User: Here are the sequences.

Target, a DUF1549 domain-containing protein from Bythopirellula, possibly a single domain of it: MVALLCFCILPTNGQQSIGPDTQQGRQLSLKQQLTLGLKAVTPSDKEFIDLVVLRVEQGKLPRSLVDSTFLWARQRADAKSYSRSLRPMVYFKPGLIARTKKLHIEL

Starting nanobody, numbered sequentially rather than by an antibody scheme: QVQLQESGGGLVQAGGSLRLSCKASGITVSRYNVTWYRQAPGKERELVALIAPGGSTWTVDSVKGRFTISRDNVQNTVYLEMNNLKPEDTAVYYCNAINMDTGAQYWGQGTQVTVSS

This is the structural model for those sequences.
């Protein structure tokens, strides 16, 4: 099972698609969106994603805050990918922590 | 008081087009991240497209090339133009606005899109 989709940023030319093996039109759960779109590979990455998903399900963390941070992290990683591959997860976790702290949302 | 009102949904044949509108009152929509989500029966709500205050836009891969999000600041409205619709696009579509500086968040009530084969 390797679901490897990278969500492409429309205004930026050259966005790399990770893989086309996902069924066309298939809807992704938030967990799948974050795991695949952030290229989460370590147990620590996955634990953070599980926490985020749980907080959203509990109504304690706005889904739109998570999605906005997700898209920002992917764009940030893409902008830094000139000669070094950075995974969007590198930006997502610190970015979401900072945003939730600023807004006094317990993560 | 803040309201987001979606409109433009309906029944359309596969391959057809619709334009959804999310008209805001009580906020200046260009100061918000505005997101379209959709939810099919029995499924989780999923991200479709986002427009940021600076005008940058994003769409998810499953609708890339078919859906376009845009904003009209004079009408205080965000649009989702949907082309080449497929039965899989059938869902209730919701708009959401969130201010990333204050955390203020608003949801519309949703508009139904039904794509028949």
């Amino acid at each position: 099972m390797v679901a490897l989709l990278c969500f492409c940023i429309l205004p930026t030319n050259g966005q790399q698609s990770i893989g086309p093996d996902t069924q066309q039109g298939r809807q992704l759960s938030l967990k799948q969106q974050l795991t695949l779109g952030l290229k989460a590979v370590t147990p620590s990455d996955k634990e953070f994603i599980d926490l985020v998903v749980l907080r959203v399900e509990q109504g304690k963390l706005p889904r739109s805050l998570v999605d906005s941070t997700f898209l920002w992290a992917r764009q940030r990683a893409d902008a830094k990918s000139y000669s070094r591959s950075l995974r969007p997860m590198v930006y997502f976790k610190p970015g979401l922590i900072a945003r939730t702290k600023k807004l006094h949302i317990e993560l | 008081q803040v309201q987001l009102q979606e409109s433009g949904g309906g029944l359309v044949q596969a391959g057809g087009s619709l334009r959804l509108s999310c008209k805001a009152s009580g906020i200046t929509v260009s100061r918000y991240n505005v997101t379209w989500y959709r939810q099919a029966p029995g499924k989780e709500r999923e991200l479709v497209a986002l427009i940021a205050p600076g005008g940058s836009t994003w769409t998810v891969d499953s609708v890339k090339g078919r859906f376009t999000i845009s904003r009209d600041n004079v009408q205080n409205t965000v649009y989702l133009e949907m082309n080449n619709l497929k039965p899989e696009d059938t869902a209730v579509y919701y708009c959401n606005a969130i201010n990333m500086d204050t955390g203020a968040q608003y949801w519309g009530q949703g508009t139904q899109v039904t794509v028949s084969s």

Where do they meet?

Advisor: Mainly along the target's helical stretch from Arg63 to Gln75, with Pro62, Ser29 and Lys102 also involved. The binder uses both framework and CDR loops. All structures and binding outcomes here are computed, not measured.

User: The first candidate swaps binder glutamine 105 to glutamate. In CDR3, the glutamine hydrogen-bonds to target Ser64. What happens?

Advisor: The prediction is about level, so the start remains the baseline. The pose shifts, and Glu105 keeps that bond while meeting target Pro62. Either side chain can accept a hydrogen bond, which may explain the tie.

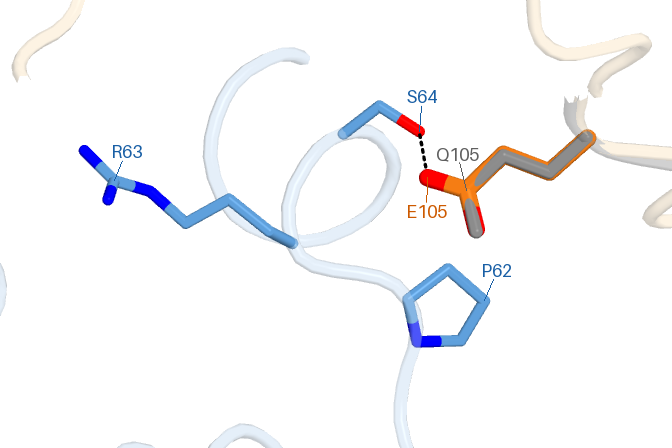
Glutamine 105 to glutamate near target Pro62, Arg63 and Ser64, with the old side chain gray, the new orange and target residues blue. Here and below, any dashes link polar atoms that lie close in one sampled model; only those that persist from model to model count as bonds in the text.

User: What about serine 30 to arginine, asparagine 33 to glutamate and methionine 100 to leucine? In CDR1, Ser30 has no steady contact and Asn33 hydrogen-bonds to target Ser68. Met100, in CDR3, rests on target Leu65.

Advisor: The calculation strongly disfavors them. It finds no reliable binding arrangement, and no single swap can be blamed.

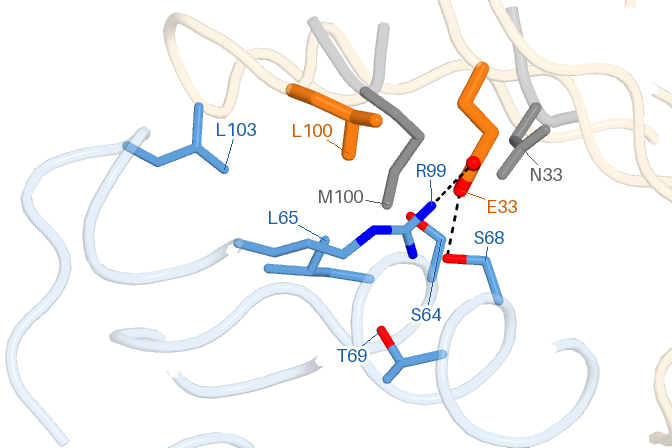
Methionine 100 to leucine and asparagine 33 to glutamate, near target Leu65 and Ser68.

User: And isoleucine 98 to leucine? This CDR3 residue lies against target Pro62, Ser64 and Leu65.

Advisor: It comes out ahead in the prediction and becomes the baseline. Leu98 touches the same residues in a shifted pose. Leucine branches farther from the backbone, so it may fit this partly hydrophobic patch more comfortably.

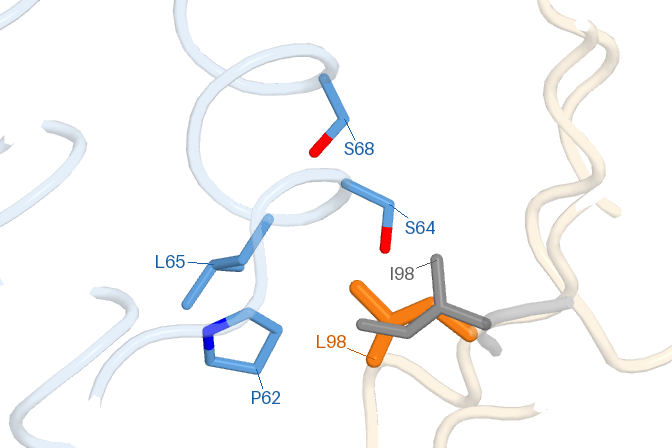
Isoleucine 98 to leucine beside target Pro62, Ser64 and Leu65.

User: Suppose we take leucine 98 to arginine, on that same patch?

Advisor: That scores below the baseline. The binder docks differently, with Arg98 forming a salt bridge to target Glu57. A charged group probably suits the original patch poorly.

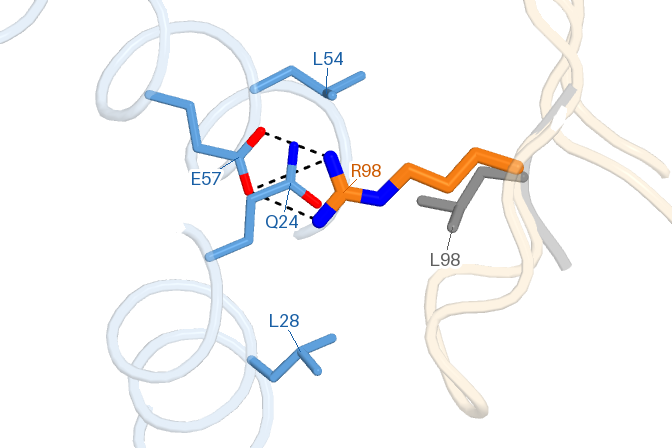
Leucine 98 to arginine, with target Leu28, Leu54 and Glu57.

User: How does asparagine 33 to aspartate fare? It now only grazes target Ser68.

Advisor: It falls far behind in the prediction, with no dependable pose. The shapes are similar, so the cost may lie in partly shielding a negative charge from water.

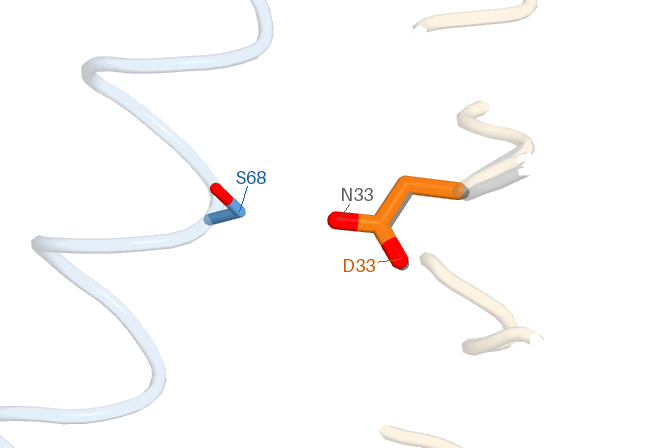
Asparagine 33 to aspartate near target Ser68.

User: Consider tryptophan 58 to leucine, threonine 102 to methionine and glutamine 105 to histidine. Trp58, in CDR2, covers target Leu71 and Gln75, hydrogen-bonding to the latter. Thr102, in CDR3, brushes target Leu103, while Gln105 meets Pro62 and bonds to Ser64.

Advisor: The set is heavily disfavored by the calculation, which cannot place the binder with confidence. Losing the aromatic ring could contribute, but the effects are inseparable.

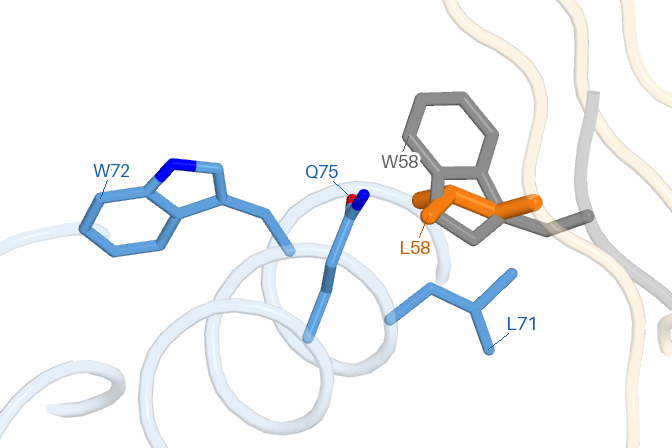
Tryptophan 58 to leucine beside target Leu71, Trp72 and Gln75.

User: What of threonine 35 to tryptophan, in CDR1? The threonine just reaches target Ser64.

Advisor: It scores far below the baseline and yields no convincing complex. There is probably too little room for so large a ring against the helix.

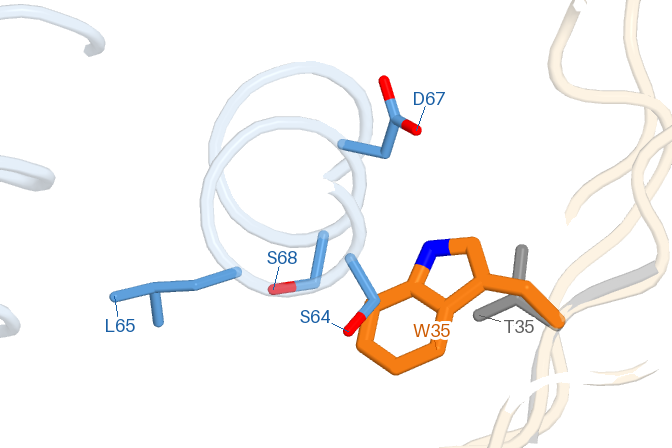
Threonine 35 to tryptophan near target Ser64, Asp67 and Ser68.

User: And glycine 103 to arginine, in CDR3? The glycine lightly touches target Leu103.

Advisor: The calculation disfavors it by a wide margin, leaving the pose uncertain. The loop may need glycine's flexibility, or arginine may crowd the target.

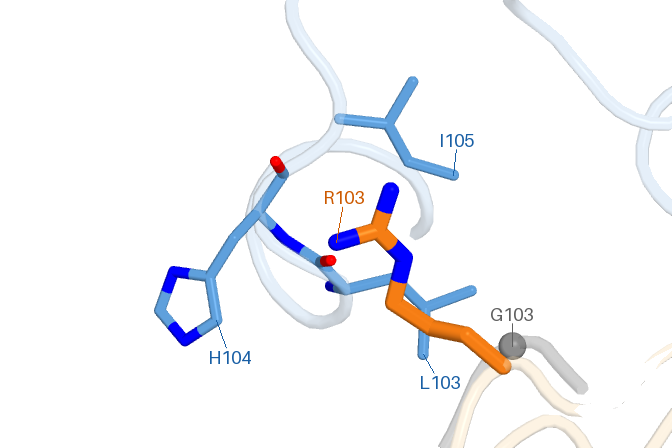
Glycine 103 to arginine near target Leu103, His104 and Ile105.

User: Take tryptophan 58 to phenylalanine, alanine 104 to glutamate and glutamine 105 to asparagine. Trp58 and Gln105 have the contacts just described, and Ala104, in CDR3, has no steady partner.

Advisor: This candidate is favored by the calculation, and all three swaps enter the baseline. The pose shifts. Phe58 still covers target Leu71 and Gln75, without the hydrogen bond. Glu104 has no steady contact, and Asn105 only skims target Pro62 and Ser64. The contacts don't explain the gain, though both lost hydrogen bonds appear dispensable.

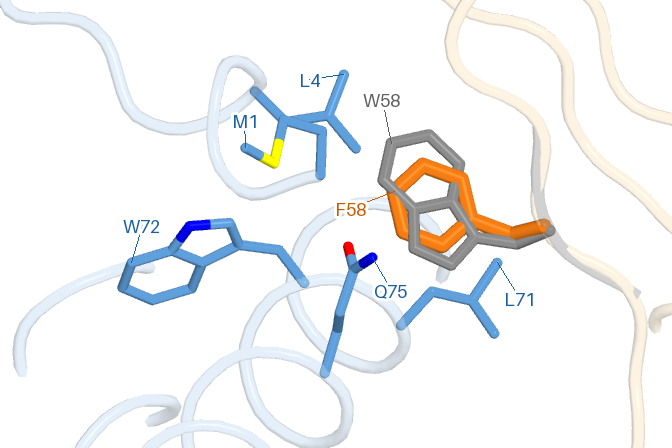
Tryptophan 58 to phenylalanine beside target Leu71, Trp72 and Gln75.

User: What about phenylalanine 58 to isoleucine, over target Leu71 and Gln75?

Advisor: It comes out behind in the prediction. Ile58 keeps both partners in a shifted pose, and binder Glu44 gains a backbone hydrogen bond to target Gln27. A flat ring probably covers this surface better than a branched chain.

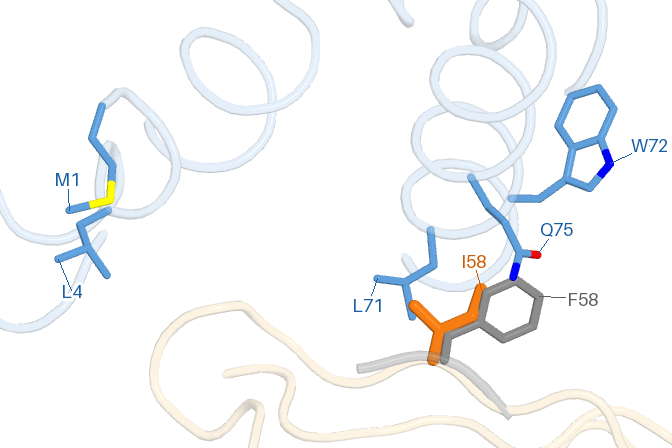
Phenylalanine 58 to isoleucine beside target Leu71, Trp72 and Gln75.

User: How about leucine 98 to phenylalanine, aspartate 101 to glutamate and glycine 103 to threonine, all in CDR3? Leu98 now contacts target Ser64 and Leu65, Asp101 forms a salt bridge with target Lys102, and Gly103 brushes target Leu103.

Advisor: Together they score below the baseline. As the pose shifts, Phe98 adds target Pro62 and Thr103 settles against target Leu103, but Glu101 loses the bridge and merely grazes that leucine. The lost charge pair is a plausible cause, though it isn't isolated.

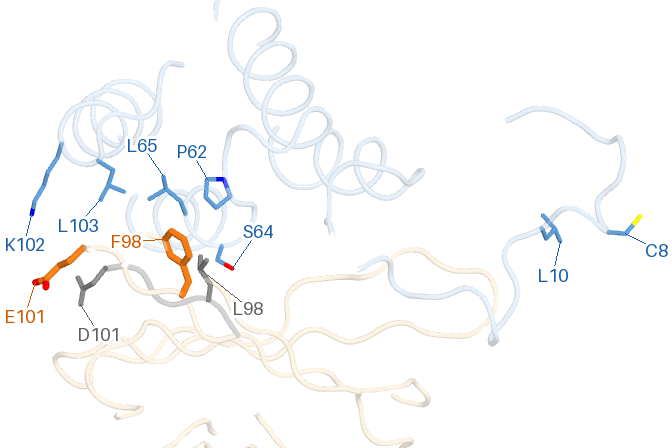
Leucine 98 to phenylalanine and aspartate 101 to glutamate, near target Pro62, Leu65, Lys102 and Leu103.

User: And leucine 50 to glycine, phenylalanine 58 to tyrosine and asparagine 96 to aspartate? Leu50, in CDR2, lies on target Ser68 and Leu71, Phe58 on Leu71 and Gln75. Asn96, in CDR3, hydrogen-bonds to target Ser64.

Advisor: They land far behind in the prediction, without a trustworthy pose. Glycine could leave a cavity and aspartate could bury a charge, but neither is tested alone.

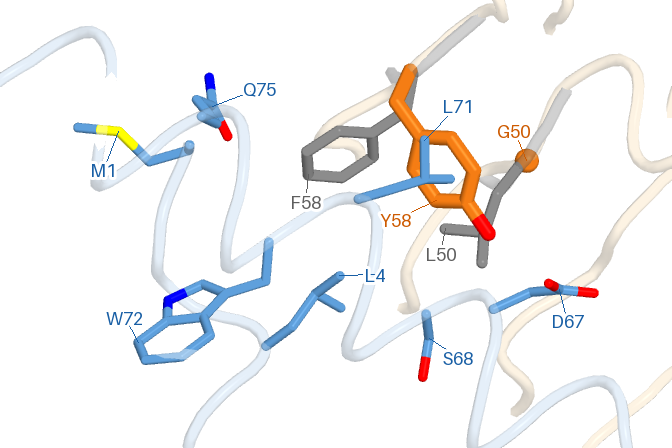
Phenylalanine 58 to tyrosine and leucine 50 to glycine, near target Ser68, Leu71 and Gln75.

User: What does threonine 102 to leucine do? The threonine makes glancing contact with target Leu103.

Advisor: The calculation disfavors it. The pose shifts, yet Leu102 still hardly reaches that residue, so the extra hydrophobic surface seems to go unused.

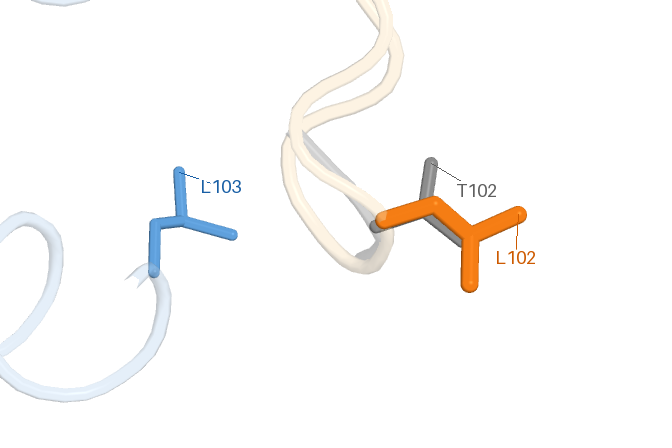
Threonine 102 to leucine near target Leu103.

User: What about asparagine 33 to aspartate on the present baseline? Asn33 still grazes target Ser68.

Advisor: It scores below the baseline. In a shifted pose, Asp33 presses on Ser68 and hydrogen-bonds to it, while binder Phe58 gains target Phe70 and Arg74. However, binder Leu50 loses Ser68, and Asn96 loses its bond to target Ser64. The new contacts apparently don't repay those losses and the charge's cost.

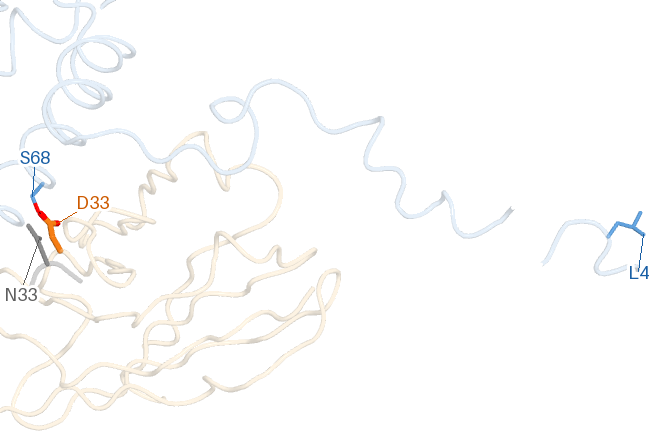
Asparagine 33 to aspartate, with target Leu4 and Ser68.

User: Suppose asparagine 33 to aspartate comes with leucine 98 to phenylalanine and glutamate 104 to alanine? Asn33 grazes target Ser68, Leu98 sits on target Ser64 and Leu65, and Glu104 has no steady contact.

Advisor: That comes out behind in the prediction. The pose shifts, Asp33 bonds to Ser68, Phe98 adds Ser68 to its contacts, and Ala104 stays free. Binder Ser56 bonds to target Gln75, and Phe58 gains Phe70 and Arg74. But binder Glu44, Leu50 and Met100 lose target Ser29, Ser68 and Leu65, respectively. Aspartate is disfavored alone, so the other swaps' effects remain unclear.

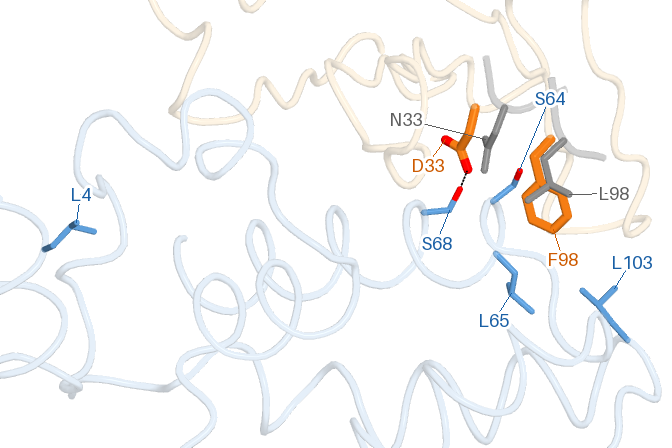
Leucine 98 to phenylalanine and asparagine 33 to aspartate, near target Ser64, Leu65 and Ser68.

User: And asparagine 105 to lysine? The asparagine skims target Pro62 and Ser64.

Advisor: It scores far below the baseline. The pose shifts, and Lys105 lies against Pro62 alone. Repulsion from nearby target Arg63 is a possible reason, consistent with glutamate being tolerated earlier.

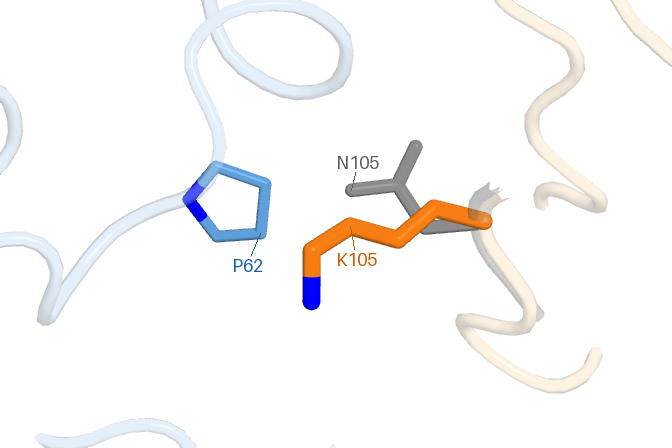
Asparagine 105 to lysine near target Pro62.

User: Which design is best overall?

Advisor: The one carrying Phe58, Leu98, Glu104 and Asn105. It scores far above the start, with moderate confidence in its predicted interface.

Its sequence is: QVQLQESGGGLVQAGGSLRLSCKASGITVSRYNVTWYRQAPGKERELVALIAPGGSTFTVDSVKGRFTISRDNVQNTVYLEMNNLKPEDTAVYYCNALNMDTGENYWGQGTQVTVSS

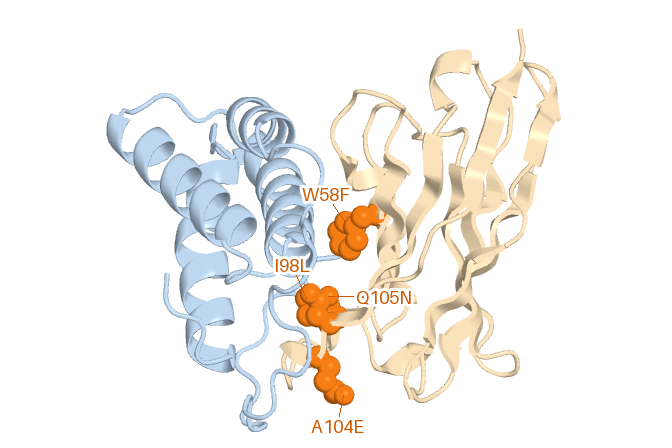
The final complex, with the target pale blue, the binder pale orange and side chains differing from the start as orange spheres.

User: What does this target want from a binder?

Advisor: The predictions favor hydrophobic cover for two target leucines. Binder Leu47, Leu50 and Phe58 cover Leu71, while Leu98 and Met100 cover Leu65. Position 58 does better with phenylalanine than isoleucine, and 98 with leucine than isoleucine or arginine.

Polar contacts surround this core. Binder Tyr37 hydrogen-bonds to target Asp67, Asn96 to Ser64, and Arg45 to Arg63 through a backbone bond. Binder Asp61 and Asp101 pair with target Arg74 and Lys102. These appear in the model but are never swapped individually.

The predictions also favor keeping binder positions 35 and 103 small, 102 as threonine, and 33 uncharged. Avoid arginine at 98 and lysine at 105, and don't assume that an added contact improves predicted binding.